# Mutating a nanobody against a phage head-tail joining domain

The starting design was a 120-residue nanobody, modeled against a largely loop-covered surface of a phage head-tail joining protein domain-containing protein from Planctomycetota.

Target sequence: MADLLEQAASWLGRMRNAHLARAVTYQRGGQSVDLSATLGSTDYQVADESGLTVQAVATDFLIAADRLVLDGIRTLPRPGDRIRLADGERVKVYEVLDLAGGGHFRPSDPYGQTLRIHTKQVDEES

Starting nanobody: QVQLQESGGGLVQPGGSLRLSCAASGLTLSDYYASWYRQAPGKERELVATTYGPDYAPQYADSVKGRFTISRDNAKNTVSLQMNSLKPEDTAVYYCNLLKEYGSPDDDYWGQGTQVTVSS

In silico complex, binder last:
């Protein structure tokens, strides 16, 4: 049916999908924790300077809620927290933000085990 | 203006129960994620329980699972924490926290705290 090359390509695609989770550093003030996060996006609407409604896109980080522990204290995301993501030799810096009144995070499942955190890239470092 | 008033704290023996209540005014509770935090003397404030709303199961710190139950009544604008099987290590000031689900990110409200003391 499928040759060995096609089967290997399918296996590699599944392995790449299994590695979509990224290592990130979650930061608040002088505290930080390393987390595994899956990236996503959320569309939202915002008024521009002329009052016209435009669509914007947030970068979302999905993390295990029980891993958000800063200095030994389990907590929830707050606006202004930062997430650092290594992307090759560069580090992208994201800031947790409210989506124009739509909130800054939400549970991603009915049990609140995964949090979807809304961010915008605010810096990039080498 | 926005005010959160906790009540229901007090002195109780180990194994006893207390029910904390947080009455909110100046806001609509259904717009907020509601949590209880606690702070023992000399320690930092820690998250105890969270309710995200009716579509989500509540979340609890491991140390209180099975003993504490958070609930909300959006019609009465109140959040409650039923605390059963209390232990001396539950001794702390308990704070109600409302974190805006919608709107401005700076609307993170805290109550004044209510003391819970578990002691023989």
């Amino acid at each position: 049916m499928a040759d060995l090359l096609e089967q290997a390509a399918s296996w590699l695609g599944r392995m790449r999908n299994a590695h979509l989770a990224r290592a990130v550093t979650y930061q608040r003030g002088g505290q930080s924790v390393d987390l595994s996060a899956t990236l996503g996006s959320t569309d939202y609407q915002v008024a521009d300077e002329s009052g016209l409604t435009v669509q914007a896109v947030a970068t979302d980080f999905l993390i295990a809620a029980d891993r958000l522990v800063l200095d030994g204290i389990r907590t929830l995301p707050r606006p202004g927290d930062r997430i650092r993501l290594a992307d090759g030799e560069r580090v992208k810096v994201y800031e947790v933000l409210d989506l124009a009144g739509g909130g800054h995070f939400r549970p991603s499942d009915p049990y609140g085990q995964t949090l979807r955190i809304h961010t915008k890239q605010v810096d990039e470092e080498s | 203006q926005v005010q959160l008033q906790e009540s229901g704290g007090g002195l109780v023996q180990p194994g006893g129960s207390l029910r904390l209540s947080c009455a909110a005014s100046g806001l609509t509770l259904s717009d907020y994620y509601a949590s209880w935090y606690r702070q023992a003397p000399g320690k930092e404030r820690e998250l105890v329980a969270t309710t995200y709303g009716p579509d989500y199961a509540p979340q609890y710190a491991d140390s209180v699972k099975g003993r504490f139950t958070i609930s909300r009544d959006n019609a009465k604008n109140t959040v409650s924490l039923q605390m059963n099987s209390l232990k001396p290590e539950d001794t702390a000031v308990y704070y109600c926290n409302l974190l805006k689900e919608y709107g401005s990110p700076d609307d993170d409200y805290w109550g004044q705290g209510t003391q819970v003391t578990v002691s023989s």

Numbering runs sequentially along each chain. The binder's Y33, in CDR1, lay against target F105, while CDR2 covered target F105, P107 and P110 through G112. The framework met the target loop around I73 to R78, and CDR3 reached target R78 and G101 through F105.

All structures and changes in binding came from prediction, not measurement. Each round mutated the best binder so far, called the current lead.

## Round 1: Y102K and P105S

In CDR3, Y102 rested on target G101 and G102, while P105 had no lasting contact. When Y102K and P105S were modeled, the complex was stabilized, and both were kept. K102 only grazed target G101 through G103 and S105 remained free, so the contacts did not explain the gain.

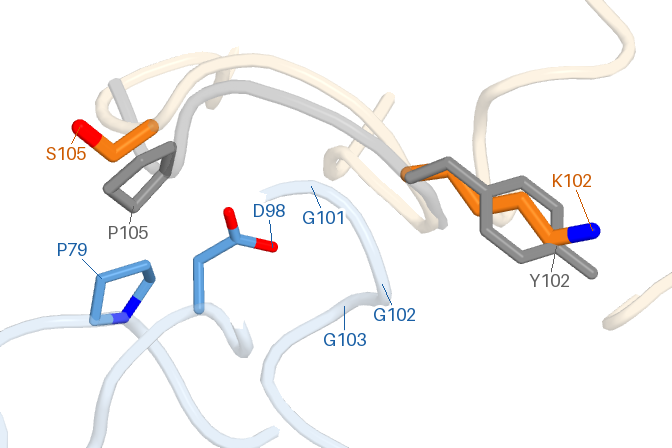
Y102K and P105S, with old side chains in gray, new ones in orange, and target P79, D98 and G101 through G103 in blue. Here and below, any dashes link polar atoms that lie close in one sampled model; only those that persist from model to model count as bonds in the text.

## Round 2: Y33R and G103A

Binder Y33 lay against target F105 and hydrogen-bonded to its backbone; binder G103 shared a backbone hydrogen bond with target G101. Y33R with G103A was predicted to reduce binding sharply. No reliable pose emerged. Lost aromatic packing or a less flexible CDR3 could have been responsible.

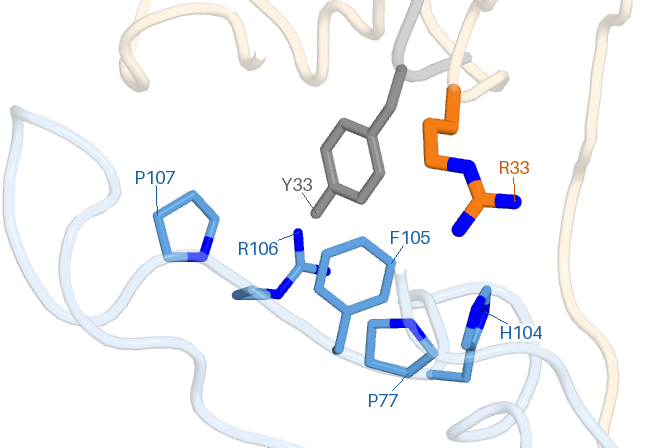
Y33R beside target H104, F105 and P107.

## Round 3: S35G and Y56M

S35 in CDR1 brushed target L76, and Y56 in CDR2 sat on target P107 and P110. With S35G and Y56M, the binder likely ranked far below the current lead. It could not be placed with confidence. Aromatic rings pair well with prolines, so losing Y56 may have mattered, although S35G was not tested separately.

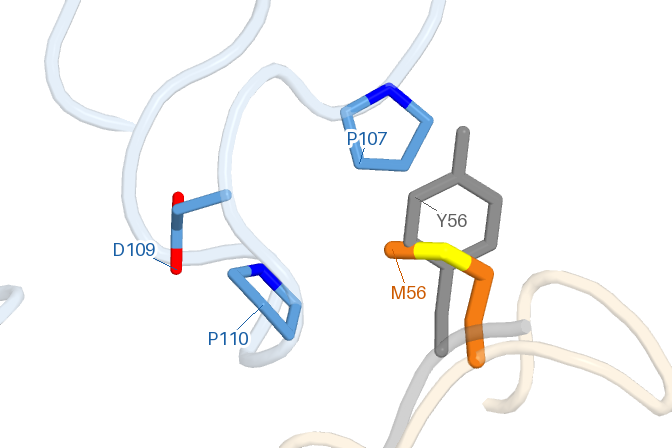
Y56M beside target P107, D109 and P110.

## Round 4: Y56F and A57G

Binder Y56 covered the same prolines, while its neighbor A57 touched target Y111 and shared a backbone hydrogen bond with target P110. In prediction, Y56F with A57G was a setback. F56 retained the proline contacts and added target D109. G57 kept the hydrogen bond but lost Y111, suggesting a cost from the missing methyl group or a looser backbone. The lost tyrosine hydroxyl could also have contributed.

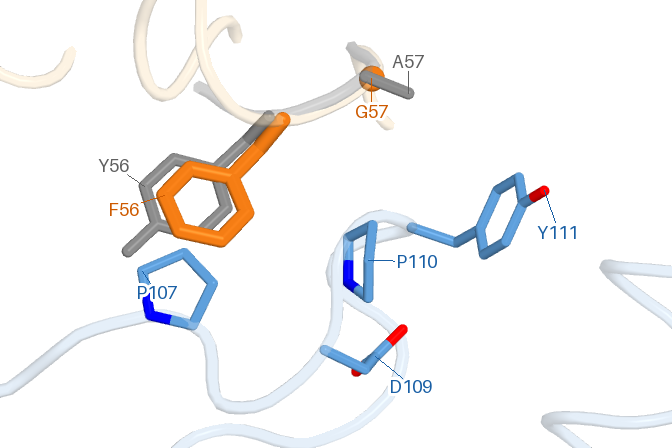
Y56F and A57G with target P107, D109, P110 and Y111.

## Round 5: T50I and N97W

T50 in CDR2 lightly touched target L76, and N97 in CDR3 hydrogen-bonded to target R78. Modeling T50I and N97W stabilized the complex, and this variant became the current lead.

W97 pressed against target L76, and I50 grazed target R74 and L76. Binder Y52 also reached L76, and binder Y37 gained target I73 and a hydrogen bond to the R74 backbone. Binder E44 no longer lay near the like charge of target D71, though binder L47 and L99 lost target L76 and R78, respectively. Better hydrophobic burial of L76 plausibly helped, but neither mutation could be credited alone.

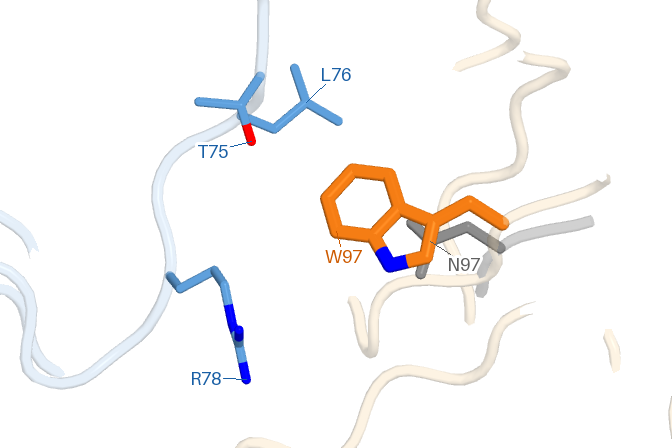
N97W with target T75, L76 and R78.

## Round 6: E101L

E101 in CDR3 now only skimmed target G103 and H104. The prediction for E101L was a large loss of binding. Leucine skimmed the same residues, leaving the loss unexplained by contacts.

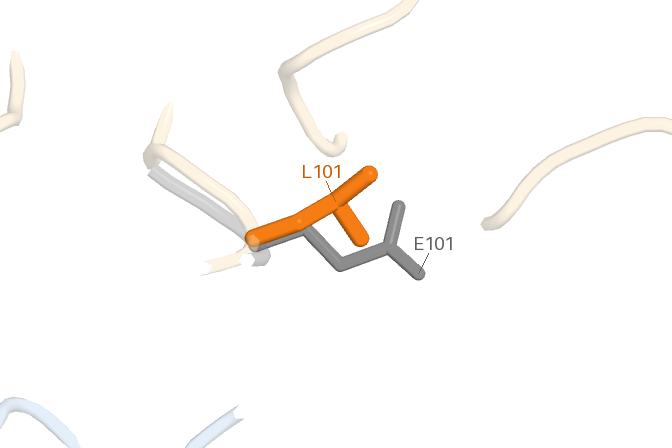
E101L, with no target residue close enough to be drawn.

## Round 7: Y56R

Binder Y56 still rested on target P107 and P110. With Y56R alone, the binder was expected to rank far below the current lead. No dependable pose was found. A flexible, charged side chain was probably a poor replacement for a flat ring against these prolines.

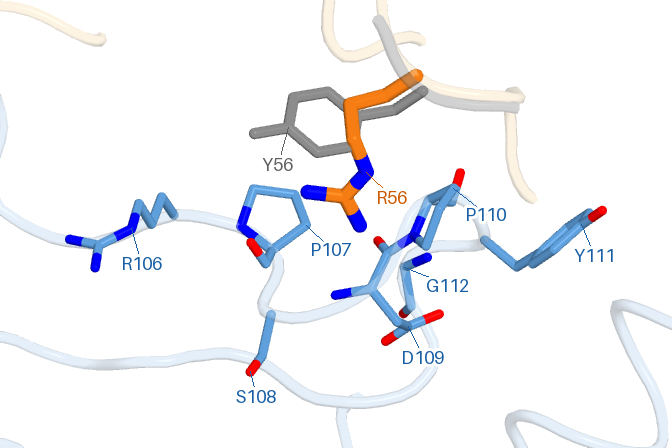
Y56R laid onto the earlier design's pose, with target R106 through G112.

## Round 8: K100R and G103N

Binder K100 had marginal contact with target H104, as did binder G103 with target D98 and G101. The computed effect of K100R with G103N was neutral, and neither was kept. R100 stayed peripheral while N103 settled against target G101, apparently without net benefit.

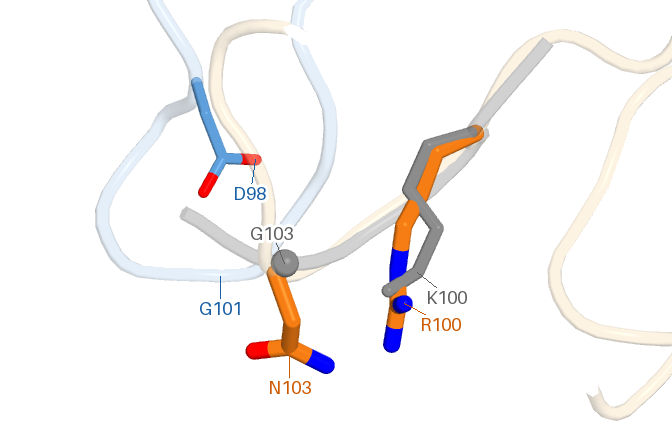
G103N and K100R with target D98 and G101.

## Round 9: A57M and L99Y

Binder A57 contacted target Y111 and the P110 backbone, and L99 in CDR3 lay against target L76. When A57M and L99Y were modeled, the complex was strongly destabilized.

M57 preserved alanine's contacts. Y99 touched target L76, R78, H104 and F105, hydrogen-bonding to H104 and the P77 backbone. However, binder Y33 lost its hydrogen bond to target F105, and binder Y52 lost target L76 and F105. The larger side chains may have displaced interactions worth more than those gained.

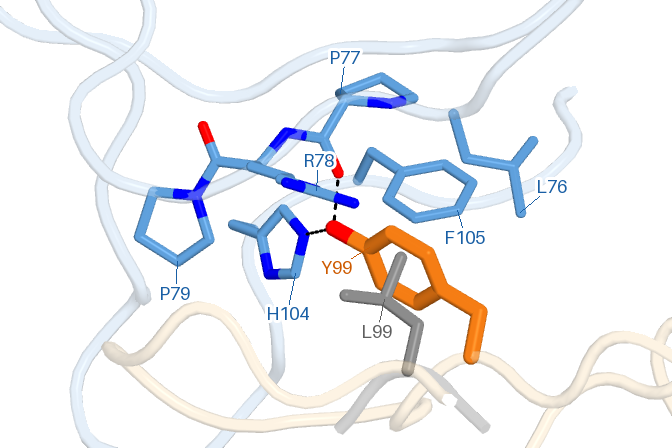
L99Y among target L76, P77, R78, H104 and F105.

## Round 10: E101M

Binder E101 remained at the fringe of target G103 and H104. E101M was predicted to enhance binding and was carried forward. M101 was equally peripheral, but the binder's G103 backbone gained a hydrogen bond to target D98, binder D106 formed a salt bridge with target R78, and binder D108 settled against that arginine. The benefit thus seemed indirect, through a shift in CDR3. Unbranched methionine may have permitted a loop shape that leucine did not.

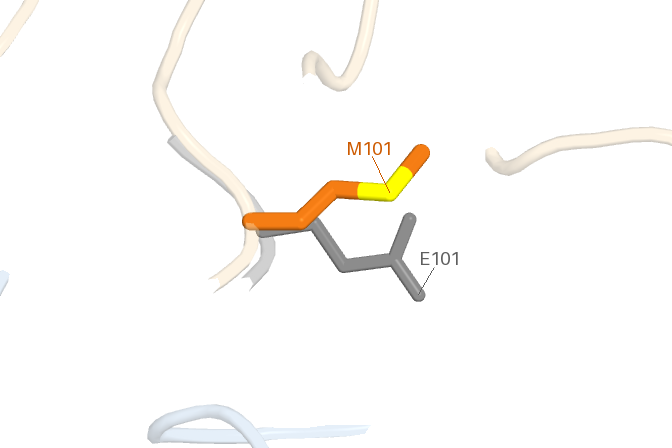
E101M, with no target residue near enough to show.

## Round 11: I50T and D108E

Binder I50 grazed target R74 and L76, while binder D108 lay against target R78 in a salt bridge. With I50T and D108E, the binder likely ranked below the current lead. E108 preserved the bridge, but T50 had no persistent contact. Binder Q59 lost its hydrogen bond to target G112, although binder Y33 and Y56 gained target L76 and D109, respectively. Less hydrophobic bulk at position 50 or the longer acid could have been the cause.

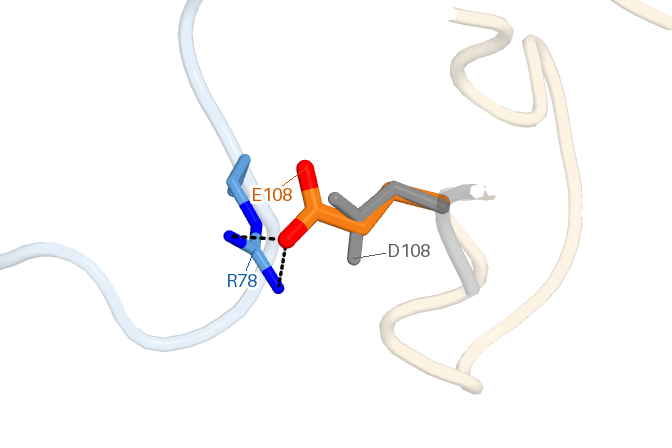
D108E beside target R78.

## Round 12: G103M

Binder G103 hydrogen-bonded through its backbone to target D98. G103M was a large predicted setback. Methionine merely brushed target P79, D98 and H104; the hydrogen bond disappeared, as did the packing of binder D108 against target R78. Since asparagine had been tolerated in round 8, glycine may have mattered mainly in the loop arrangement that followed E101M.

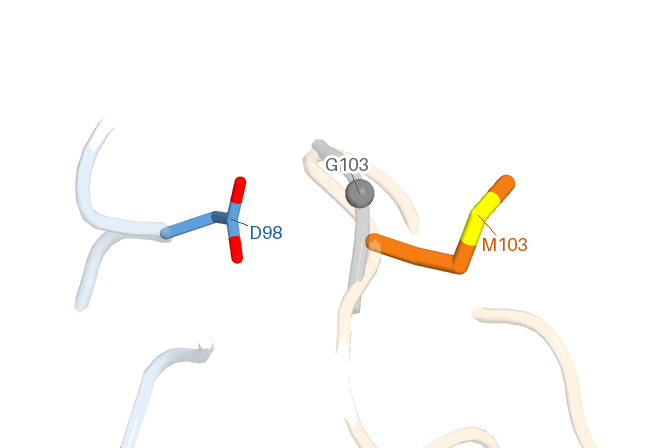
G103M beside target D98.

## Round 13: Y56W and Q59K

In CDR2, Y56 covered target P107 and P110, and Q59 hydrogen-bonded to target R74 and the G112 backbone. Modeling Y56W with Q59K greatly destabilized the complex. W56 kept the proline contacts. K59 still touched target G112, but lost the hydrogen bonds and brought positive charge near target R74. Repulsion was a plausible cause, though tryptophan's bulk could not be excluded.

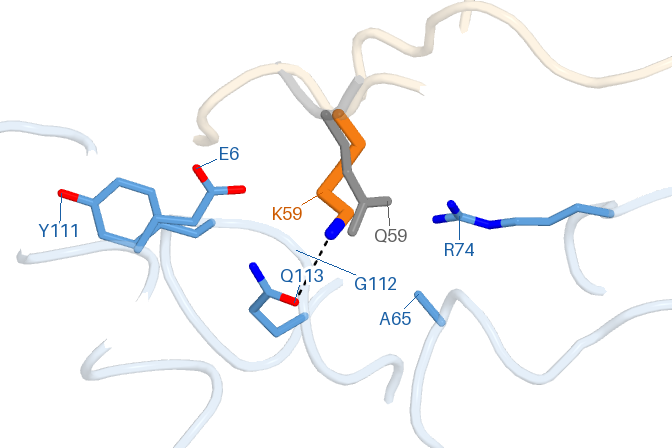
Q59K with target R74, Y111, G112 and Q113.

## Round 14: Y33L and Y56V

Binder Y33 engaged target F105, and binder Y56 met target P107 and P110. Y33L with Y56V was predicted to weaken binding severely. The variant had no trustworthy placement, suggesting that hydrophobicity alone could not replace tyrosine at one or both sites.

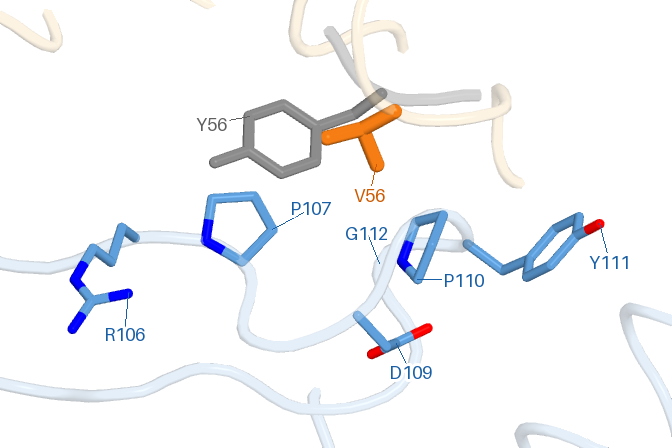
Y56V with target P107, D109, P110 and Y111.

## Round 15: S105D

S105 in CDR3 made only glancing contact with target P79. With S105D, the binder likely ranked alongside the current lead, which was retained. Aspartate made the same faint contact, so the position was probably too peripheral for the charge to matter.

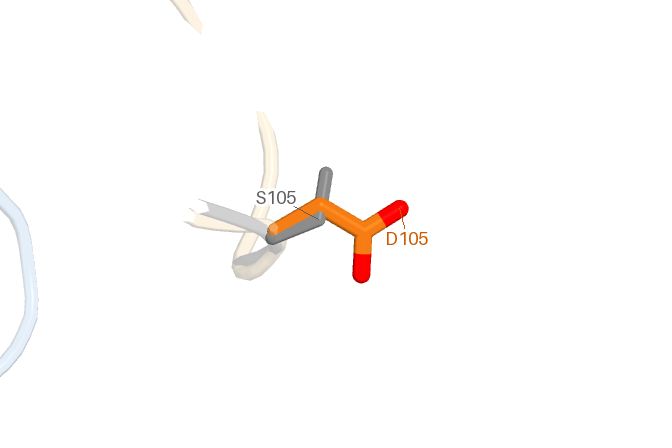
S105D, with no target residue within drawing distance.

## Round 16: Y52I

Y52 in CDR2 nestled among target L76, F105, P107, G112 and L115. The computed result for Y52I was a major setback. No convincing pose remained. Isoleucine, shorter and branched, probably could not span this nonpolar patch as the ring had.

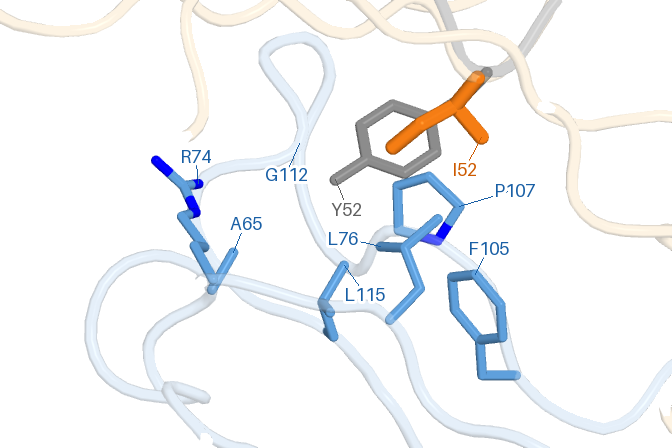
Y52I among target L76, F105, P107, G112 and L115.

## Round 17: M101W and S104R

Binder M101 skimmed target G103 and H104, and binder S104 skimmed target P79 and D98. When M101W and S104R were modeled, the complex was markedly destabilized. Both new residues made only faint contacts, while binder K102 lost its packing against target G101 and G102, and binder Y52 lost target L115. The added bulk may have distorted CDR3.

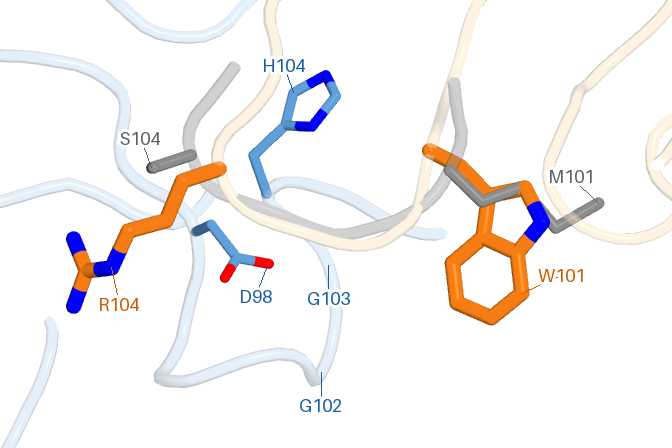
M101W and S104R with target D98, G102, G103 and H104.

## Round 18: Y56S and K102R

Binder Y56 sat on target P107 and P110, and binder K102 lay along target G101 through G103. Y56S with K102R was predicted to reduce binding greatly. S56 scarcely reached target P107, D109 and P110, and R102 lost target G103. Losing the ring was the likelier cause, given round 7, but the mutations were not separated.

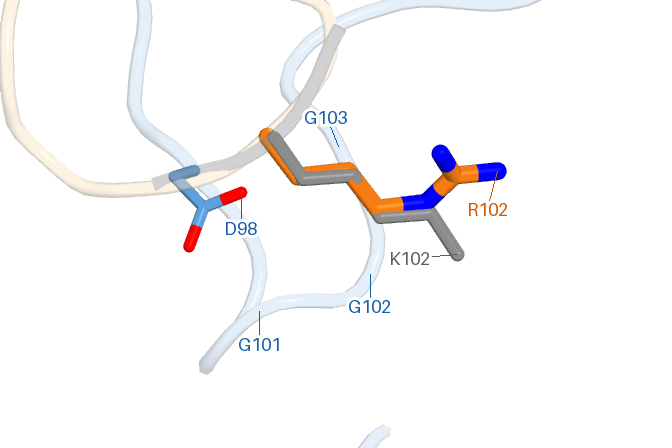
K102R with target D98 and G101 through G103.

## The final design

The best design came from round 10 and carried T50I, N97W, E101M, Y102K and P105S. It was predicted to bind far better than the start, with a confidently modeled interface.

Final nanobody: QVQLQESGGGLVQPGGSLRLSCAASGLTLSDYYASWYRQAPGKERELVAITYGPDYAPQYADSVKGRFTISRDNAKNTVSLQMNSLKPEDTAVYYCWLLKMKGSSDDDYWGQGTQVTVSS

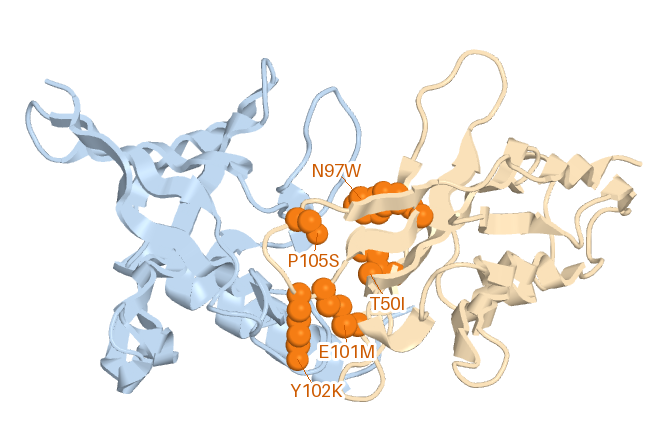
The final complex, with the target in pale blue, the binder in pale orange and side chains that differ from the start as orange spheres.

## What this target wants from a binder

The predictions favored tyrosines at binder positions 33, 52 and 56, covering target F105, P107, P110 and L76. They also favored hydrophobic residues around target L76, supplied by binder I50 and W97 as a pair alongside L99. In CDR2, the preferred design kept small A57 against target Y111 and neutral Q59 hydrogen-bonded to target R74 and G112.

In CDR3, the predictions favored methionine at 101, lysine at 102 along the target's glycine run, glycine at 103 near target D98, and acidic D106 and D108 beside target R78. Binder position 105 accepted serine or aspartate.

They disfavored replacing those tyrosines, or placing leucine at binder position 101 or methionine at 103. Paired mutations also cautioned against positive charge near target R74 and extra bulk at binder positions 57 and 99, or 101 and 104. New contacts did not ensure better predicted binding when established ones were lost.